The target is a bacterial DUF2267 domain-containing protein: MEYEKFVDAADSLPFIPDRETADAAVKAVLGILASKLEDEQAHQLSDSLPEPLNYERLHSHQIRKLPISADEYIAVICEQFKLDDIQASELIQETLRVTKEAVKDKINEFTSRLPADWSALIEAA

The starting design is a 67-residue minibinder: SRALERLKFLRVVLEIFYKALTLNEPKAQRFEELFDAVEARHGHDPEVRREIRELREYVEEYRRALQ

Modelled complex:
């Protein structure tokens, strides 16, 4: 799967003003998710994703480390991109949907090791 | 449908806010405005109507818990 598919999905949202913001949003959504995973799982996730979504970028580009619950995840995205909760949720949903297409059944290995709030969010996407 | 998938995801978001005790009246009202808008465009679909009904009930449970 090509990275452009991730950016296209975010860019399709009416509240995302340009492709540069869509690119930043994809990286933020996945970077925070990767920060929730153990290092081994974060490597496995990035191995299933296209460049530039590699381990070094996702792990070293952690934008927010303070919020670790699913509601705080949504809050960080709201703050960073000046979105309301509905908009942030849609951005997360679209990005996670494409991620699940890229990693297919391997997503279950990641969700089984996350707290219930995170796994529910990812499974619903 | 995309509308139904969106509503099912937002149900999980609403549950997350409720369980985290971060759901509040401004957020509840924002969700209800969305439900009204989705119902206006997609309310002919009985699955969408059912999902919206369940979401509205969830918001009402939250409001009762605040009393």
């Amino acid at each position: 799967m090509e990275y452009e598919k991730f950016v296209d999905a975010a860019d399709s949202l009416p509240f995302i003003p340009d492709r540069e913001t869509a690119d930043a949003a994809v990286k933020a959504v996945l970077g925070i998710l990767a920060s929730k995973l153990e290092d081994e799982q974060a490597h496995q996730l990035s191995d299933s994703l296209p460049e530039p979504l590699n381990y070094e970028r996702l792990h070293s580009h952690q934008i927010r480390k303070l919020p670790i619950s699913a509601d705080e995840y949504i809050a960080v995205i709201c703050e960073q991109f000046k979105l309301d909760d509905i908009q942030a949720s849609e951005l997360i949903q679209e990005t996670l949907r494409v991620t699940k297409e890229a990693v297919k059944d391997k997503i279950n290995e990641f969700t089984s090791r996350l707290p219930a709030d995170w796994s529910a969010l990812i499974e619903a996407a | 449908s995309r509308a139904l998938e969106r509503l099912k995801f937002l149900r999980v978001v609403l549950e997350i806010f409720y369980k985290a005790l971060t759901l509040n009246e401004p957020k509840a009202q924002r969700f209800e405005e969305l439900f009204d808008a989705v119902e206006a465009r997609h309310g002919h679909d009985p699955e969408v109507r059912r999902e919206i009904r369940e979401l509205r009930e969830y918001v009402e449970e939250y409001r009762r818990a605040l009393q």

The site is mostly helical, with the target's Ile74, Ile86, Leu121 and several alanines lying among acidic side chains. The binder lays its first helix across this surface, presenting Phe9, Leu10, Val12, Val13, Ile16 and Phe17, while its second helix covers target Ile86. Structures and binding outcomes alike come from computation, not measurement.

Against the starting design, the mutant carrying p.Arg2Asp, p.Lys27Ser and p.Leu34Ile loses heavily on predicted affinity. Binder Arg2 and Lys27 normally form salt bridges with target Glu94 and Asp85, and Leu34 rests on target Ile86. The mutant has no reliable pose. Removing positive charge opposite an acidic surface is a plausible cause, though the three effects cannot be separated.

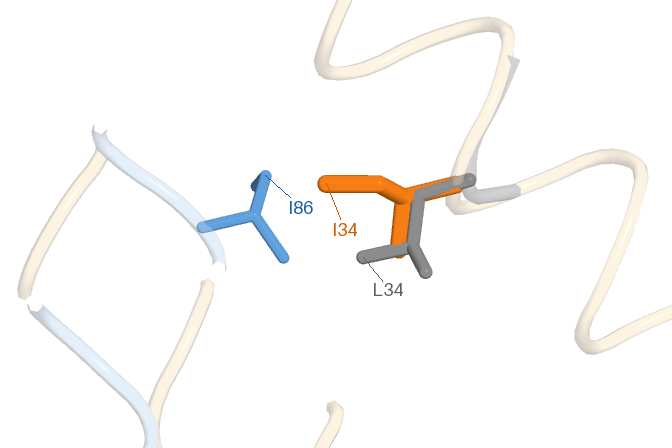
Binder p.Leu34Ile is laid onto the earlier pose, with the old side chain gray, the new one orange and target Ile86 blue. Throughout, dashed lines are the polar contacts of just the one model drawn; the description keeps to bonds found in a majority of the models.

The combination of p.Phe9Gln, p.Arg30Met and p.Phe31Met seems to hurt predicted binding badly. Binder Phe9 ordinarily sits among target Ser89, Gln93, Leu121, Ala124 and Ala125. Binder Arg30 pairs with target Asp84 and joins Phe31 against target Ile86. With two rings and a charge gone together, no convincing complex emerges.

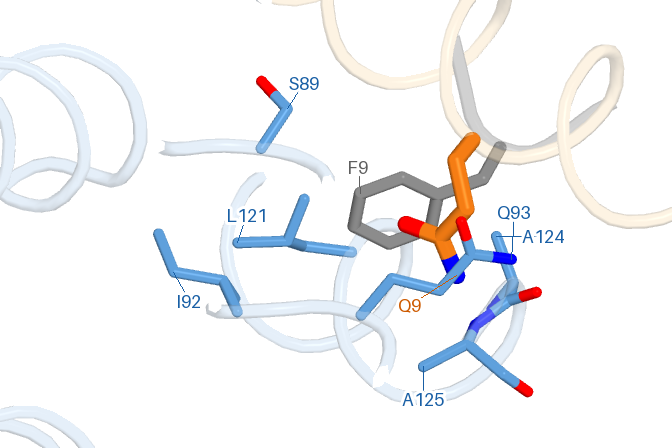
Binder p.Phe9Gln is overlaid on the earlier pose near target Ser89, Gln93 and Leu121.

Consider p.Leu34Phe, which improves predicted binding and is carried forward. Both side chains reach from the second helix to target Ile86, so no new partner is involved. The broader ring probably covers that hydrophobic side chain more fully.

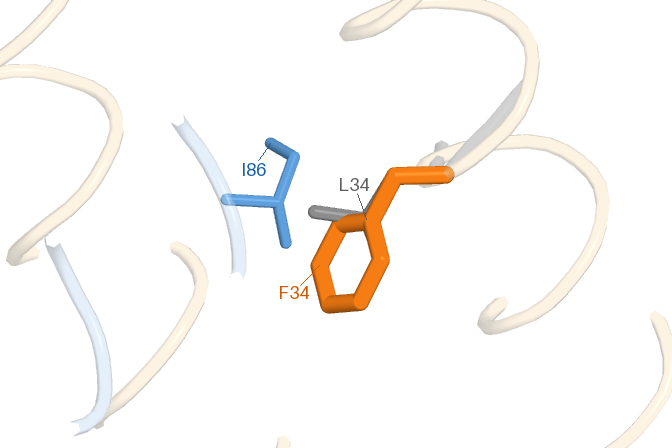
Binder p.Leu34Phe appears beside target Ile86.

Against the best design so far, the p.Leu10Gln mutant loses by a wide margin on computed affinity. Leu10, on the binder's first helix, also touches target Ile86. A polar amide may be a poorer partner in this background, but without a dependable pose I cannot say what the glutamine does.

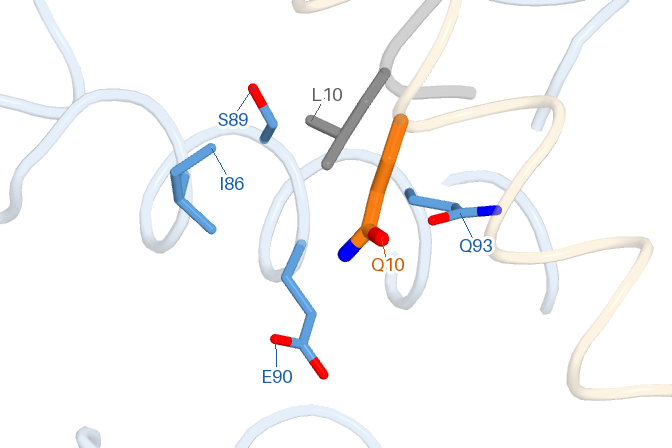
Binder p.Leu10Gln is set on the earlier pose near target Ile86, Ser89, Glu90 and Gln93.

Together, p.Glu5Arg, p.Phe9Trp and p.Phe17Val appear very damaging to modelled binding. Binder position 5 trades a backbone hydrogen bond with target Gln93 for packing there and a salt bridge to Glu94, but approaches the target's like-charged Arg97. Binder Trp9 keeps the phenylalanine's partners and adds hydrogen bonds to target Ser89. Binder Val17 retains target Asp71 but leaves Ile74 and Asp85 for Ala70 and Leu121, and its neighbours Ile16 and Tyr18 change contacts too. I suspect this rearrangement costs more than the new bonds repay.

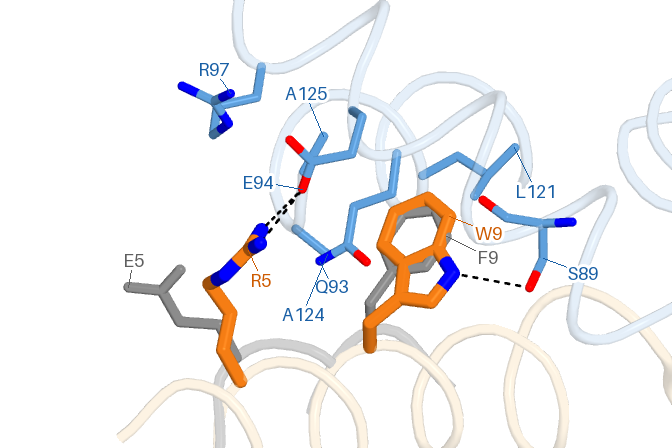
Binder p.Phe9Trp and p.Glu5Arg appear with target Ser89, Gln93, Glu94 and Arg97.

Take p.Phe17Asn, which worsens predicted binding. The binder's ring spans target Asp71, Ile74 and Asp85, whereas asparagine offers only a hydrogen bond to Asp71. Binder Thr22 also picks up target Asp71, and binder Val12 reaches target Leu121, but these gains apparently cannot replace the aromatic packing.

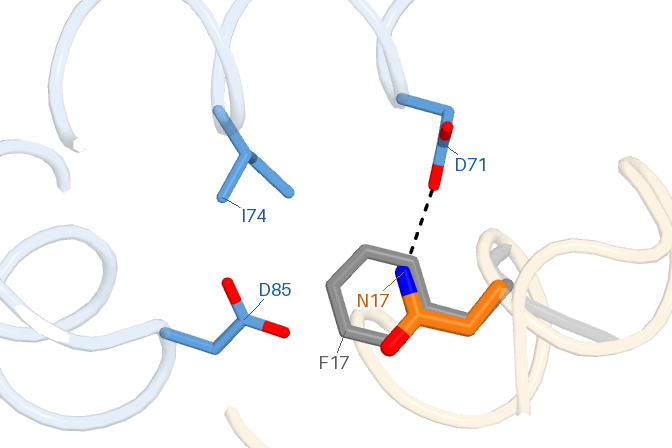
Binder p.Phe17Asn is shown with target Asp71, Ile74 and Asp85.

The mutant with p.Phe17His, p.Thr22Ser and p.Lys27Ile falls far behind the best design so far on predicted affinity. It cannot be placed with confidence. Binder Thr22, in a loop, only grazes target Asp71, so the likelier causes are the more polar ring at 17 and removal of the lysine that pairs with target Asp85.

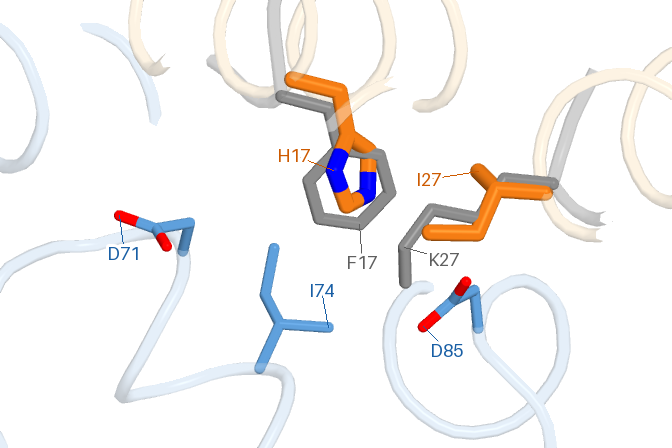
Binder p.Phe17His and p.Lys27Ile are laid onto the earlier pose by target Asp71, Ile74 and Asp85.

On its own, p.Phe9Leu seems to hurt computed binding severely, leaving no trustworthy pose. Leucine is still hydrophobic, so the target surface around Ser89, Gln93 and Leu121 presumably needs the size and flat shape of the phenyl ring as well.

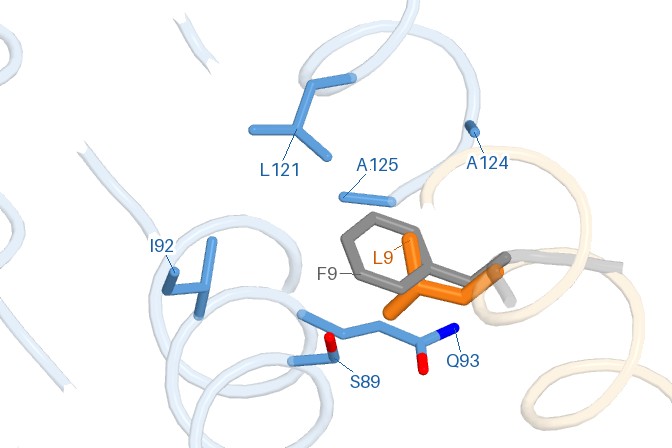
Binder p.Phe9Leu is overlaid on the earlier pose among target Ser89, Gln93 and Leu121.

Now consider p.Arg2Lys, p.Arg6Gln and p.Phe9Tyr, which together greatly worsen predicted binding. Lysine preserves the charge facing target Glu94, but glutamine cannot keep the salt bridge to target Glu90, and tyrosine adds a hydroxyl where space may be tight. No reliable complex is available to show which matters most.

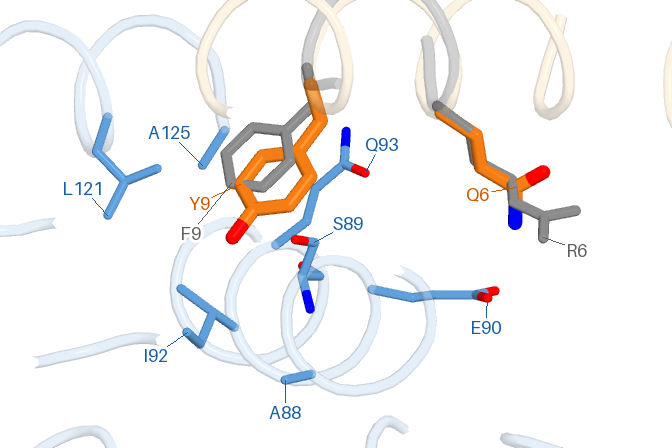
Binder p.Phe9Tyr and p.Arg6Gln are set on the earlier pose near target Ser89, Glu90 and Gln93.

Against the best design so far, the p.Arg30Tyr mutant loses heavily on modelled affinity, and its placement becomes uncertain. The binder's arginine lies against target Asp84 and Ile86 and forms a salt bridge with the aspartate. Tyrosine could supply packing but no positive charge, which suggests the charge pairing matters.

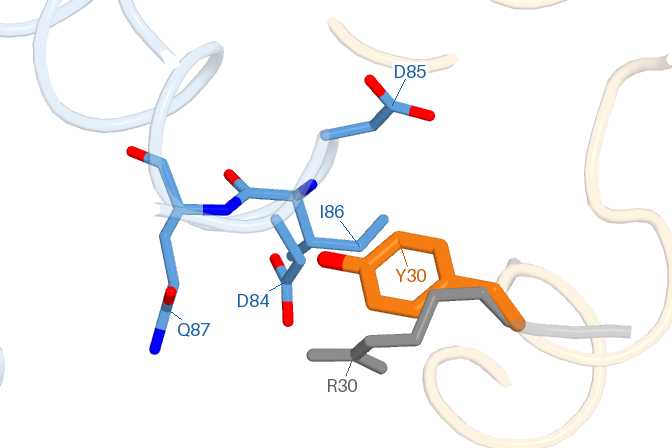
Binder p.Arg30Tyr is laid onto the earlier pose beside target Asp84 and Ile86.

The substitution p.Tyr58Leu seems to help predicted binding, and it is kept alongside Phe34. Position 58 is on the binder's third helix, where neither residue makes lasting contact with the target. The contacts do not explain this gain.

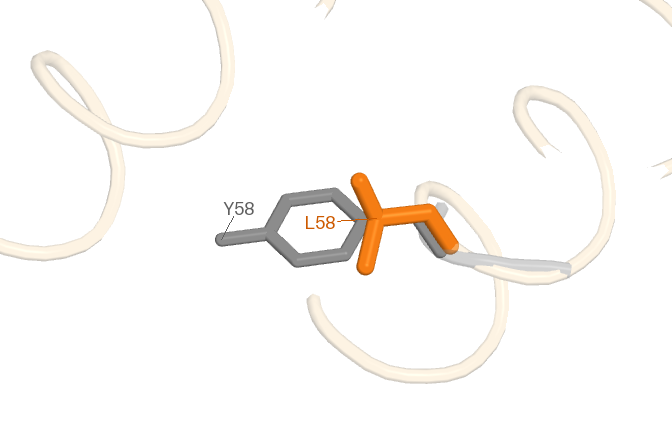
Binder p.Tyr58Leu is shown with no target residue close enough to draw.

Take p.Glu5Gln, p.Phe9Val and p.Lys27Tyr, which sharply weaken computed binding. The binder adopts a different pose: Val9 meets target Ile68 and Val76, Tyr27 meets target Ala24 and Phe81, and Gln5 merely brushes the surface. Losing both the Phe9 ring and the salt bridge to target Asp85 may leave too little to hold the original arrangement.

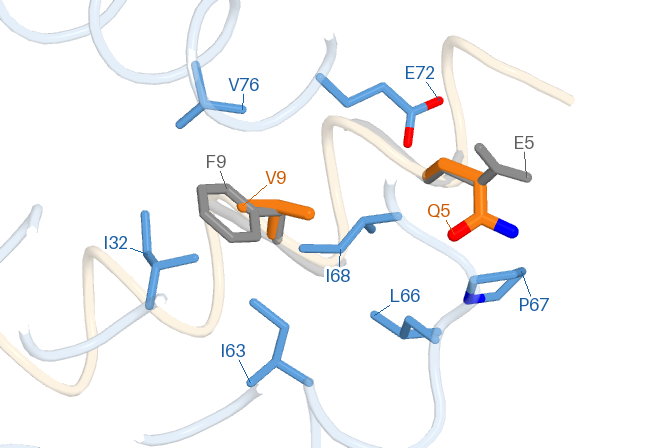
Binder p.Phe9Val and p.Glu5Gln appear near target Ile68, Glu72 and Val76, with the old binder laid onto the new pose.

Made again, now with Leu58 present, the p.Leu10Gln mutant falls far short of the best design so far on predicted affinity. As before, replacing the leucine that rests on target Ile86 leaves no dependable pose.

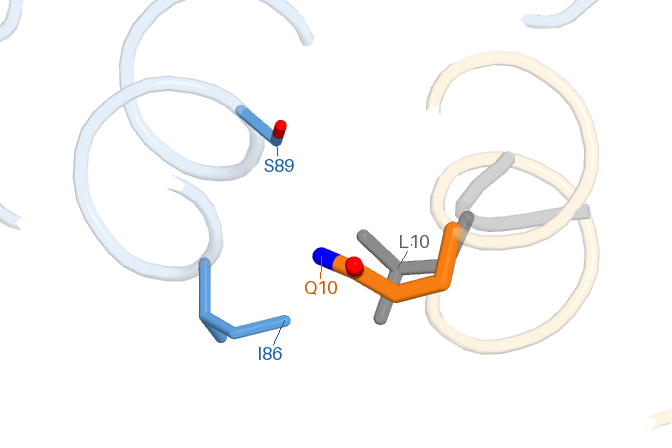
Binder p.Leu10Gln is overlaid on the earlier pose by target Ile86 and Ser89.

The set p.Arg2Ser, p.Leu10Gln and p.Leu21Gly appears to help modelled binding, and all three are carried forward. Here binder Gln10 keeps the packing against target Ile86 and adds a hydrogen bond to target Ser89. The Arg2 salt bridge to target Glu94 disappears, but so does the close approach to target Arg97, and binder Ser1 now hydrogen-bonds to Glu94. Binder Arg6 loses its packing against target Glu90, while loop position 21 has no steady contact before or after. Since glutamine alone fares so poorly, it seems to depend on one or both companions.

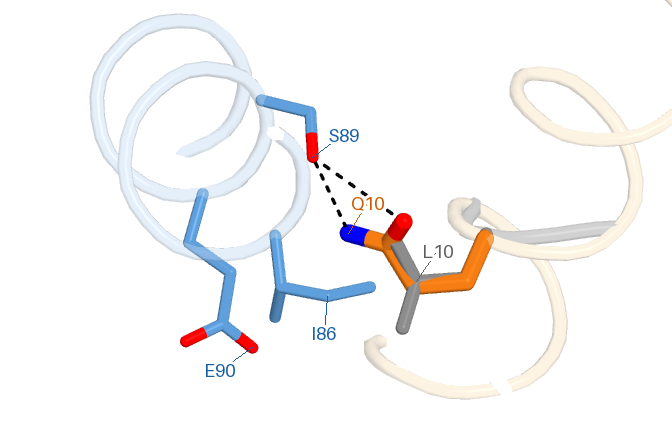
Binder p.Leu10Gln is shown with target Ile86, Ser89 and Glu90.

Consider p.Phe34Tyr, which leaves predicted binding about the same and is not kept. The ring stays on target Ile86 and gains a hydrogen bond to target Glu90, but binder Arg6 loses its salt bridge to that glutamate. The two changes may cancel.

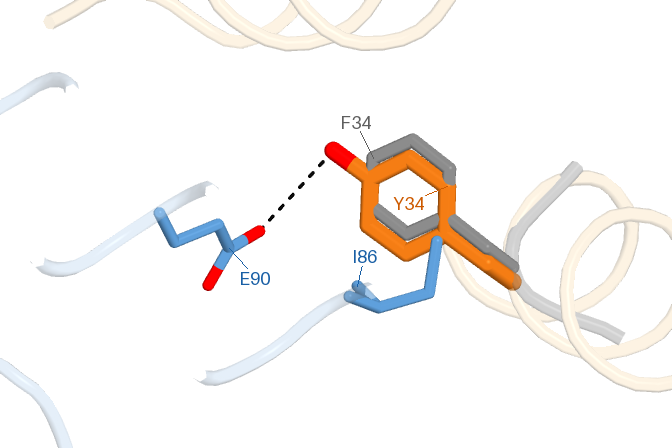
Binder p.Phe34Tyr appears with target Ile86 and Glu90.

Against the best design so far, the p.Glu5Gln mutant roughly ties on computed affinity, so Glu5 stays. Either residue makes a backbone hydrogen bond with target Gln93, which probably explains why the charge matters little.

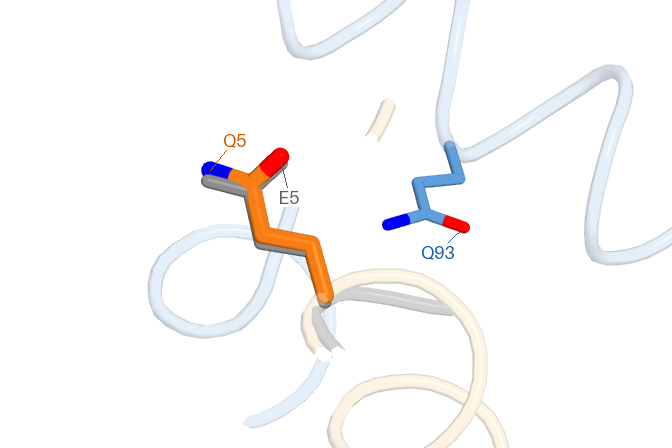
Binder p.Glu5Gln is shown beside target Gln93.

In combination, p.Glu5Thr, p.Phe9Leu and p.Ile16His seem to hurt predicted binding greatly, and no convincing pose remains. Binder Ile16 normally lies against target Ala70, Asp71 and Leu121, where histidine may fit poorly. However, leucine at 9 is already damaging alone, so this says little about the other two substitutions.

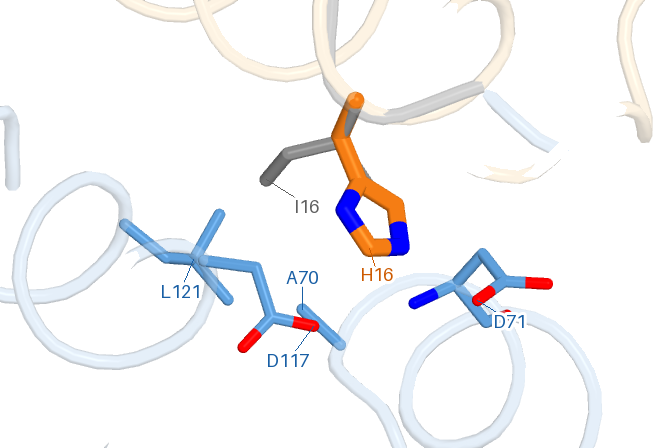
Binder p.Ile16His is set on the earlier pose near target Ala70, Asp71, Asp117 and Leu121.

The best design overall carries p.Arg2Ser, p.Leu10Gln, p.Leu21Gly, p.Leu34Phe and p.Tyr58Leu. It has a confidently modelled interface and is predicted to bind far better than the start.

Its sequence is: SSALERLKFQRVVLEIFYKAGTLNEPKAQRFEEFFDAVEARHGHDPEVRREIRELRELVEEYRRALQ

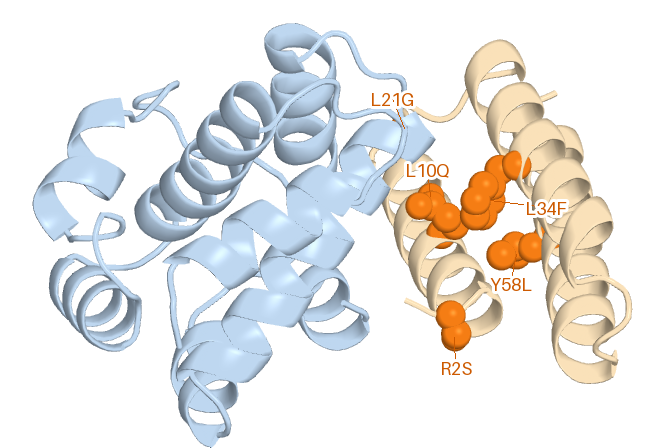
The final complex shows the target in pale blue and the binder in pale orange, with side chains that differ from the start as orange spheres.

For this target, the predictions favor phenylalanine at binder positions 9 and 17, the first against the target's Ser89, Gln93 and Leu121 patch, the second across its Asp71, Ile74 and Asp85. Every mutant that replaces either ring does worse, although only leucine at 9 and asparagine at 17 are tested alone. Binder Val12, Val13 and Ile16 supply the hydrophobic packing between them. On the second helix, Phe31 and position 34 cover target Ile86, and an aromatic ring at 34 is preferred to leucine.

Around this core, the predictions favor positive charge facing target Asp84, Asp85 and Glu90, most clearly at binder Arg30 and less certainly at Lys27 and Arg6. Binder position 5 accepts glutamate or glutamine, and leucine is preferred to tyrosine at 58, away from the interface. Glutamine at 10 is favored only in the company of Ser2 and Gly21, so avoid introducing it alone, and avoid giving up aromatic packing or a salt bridge merely to gain a hydrogen bond.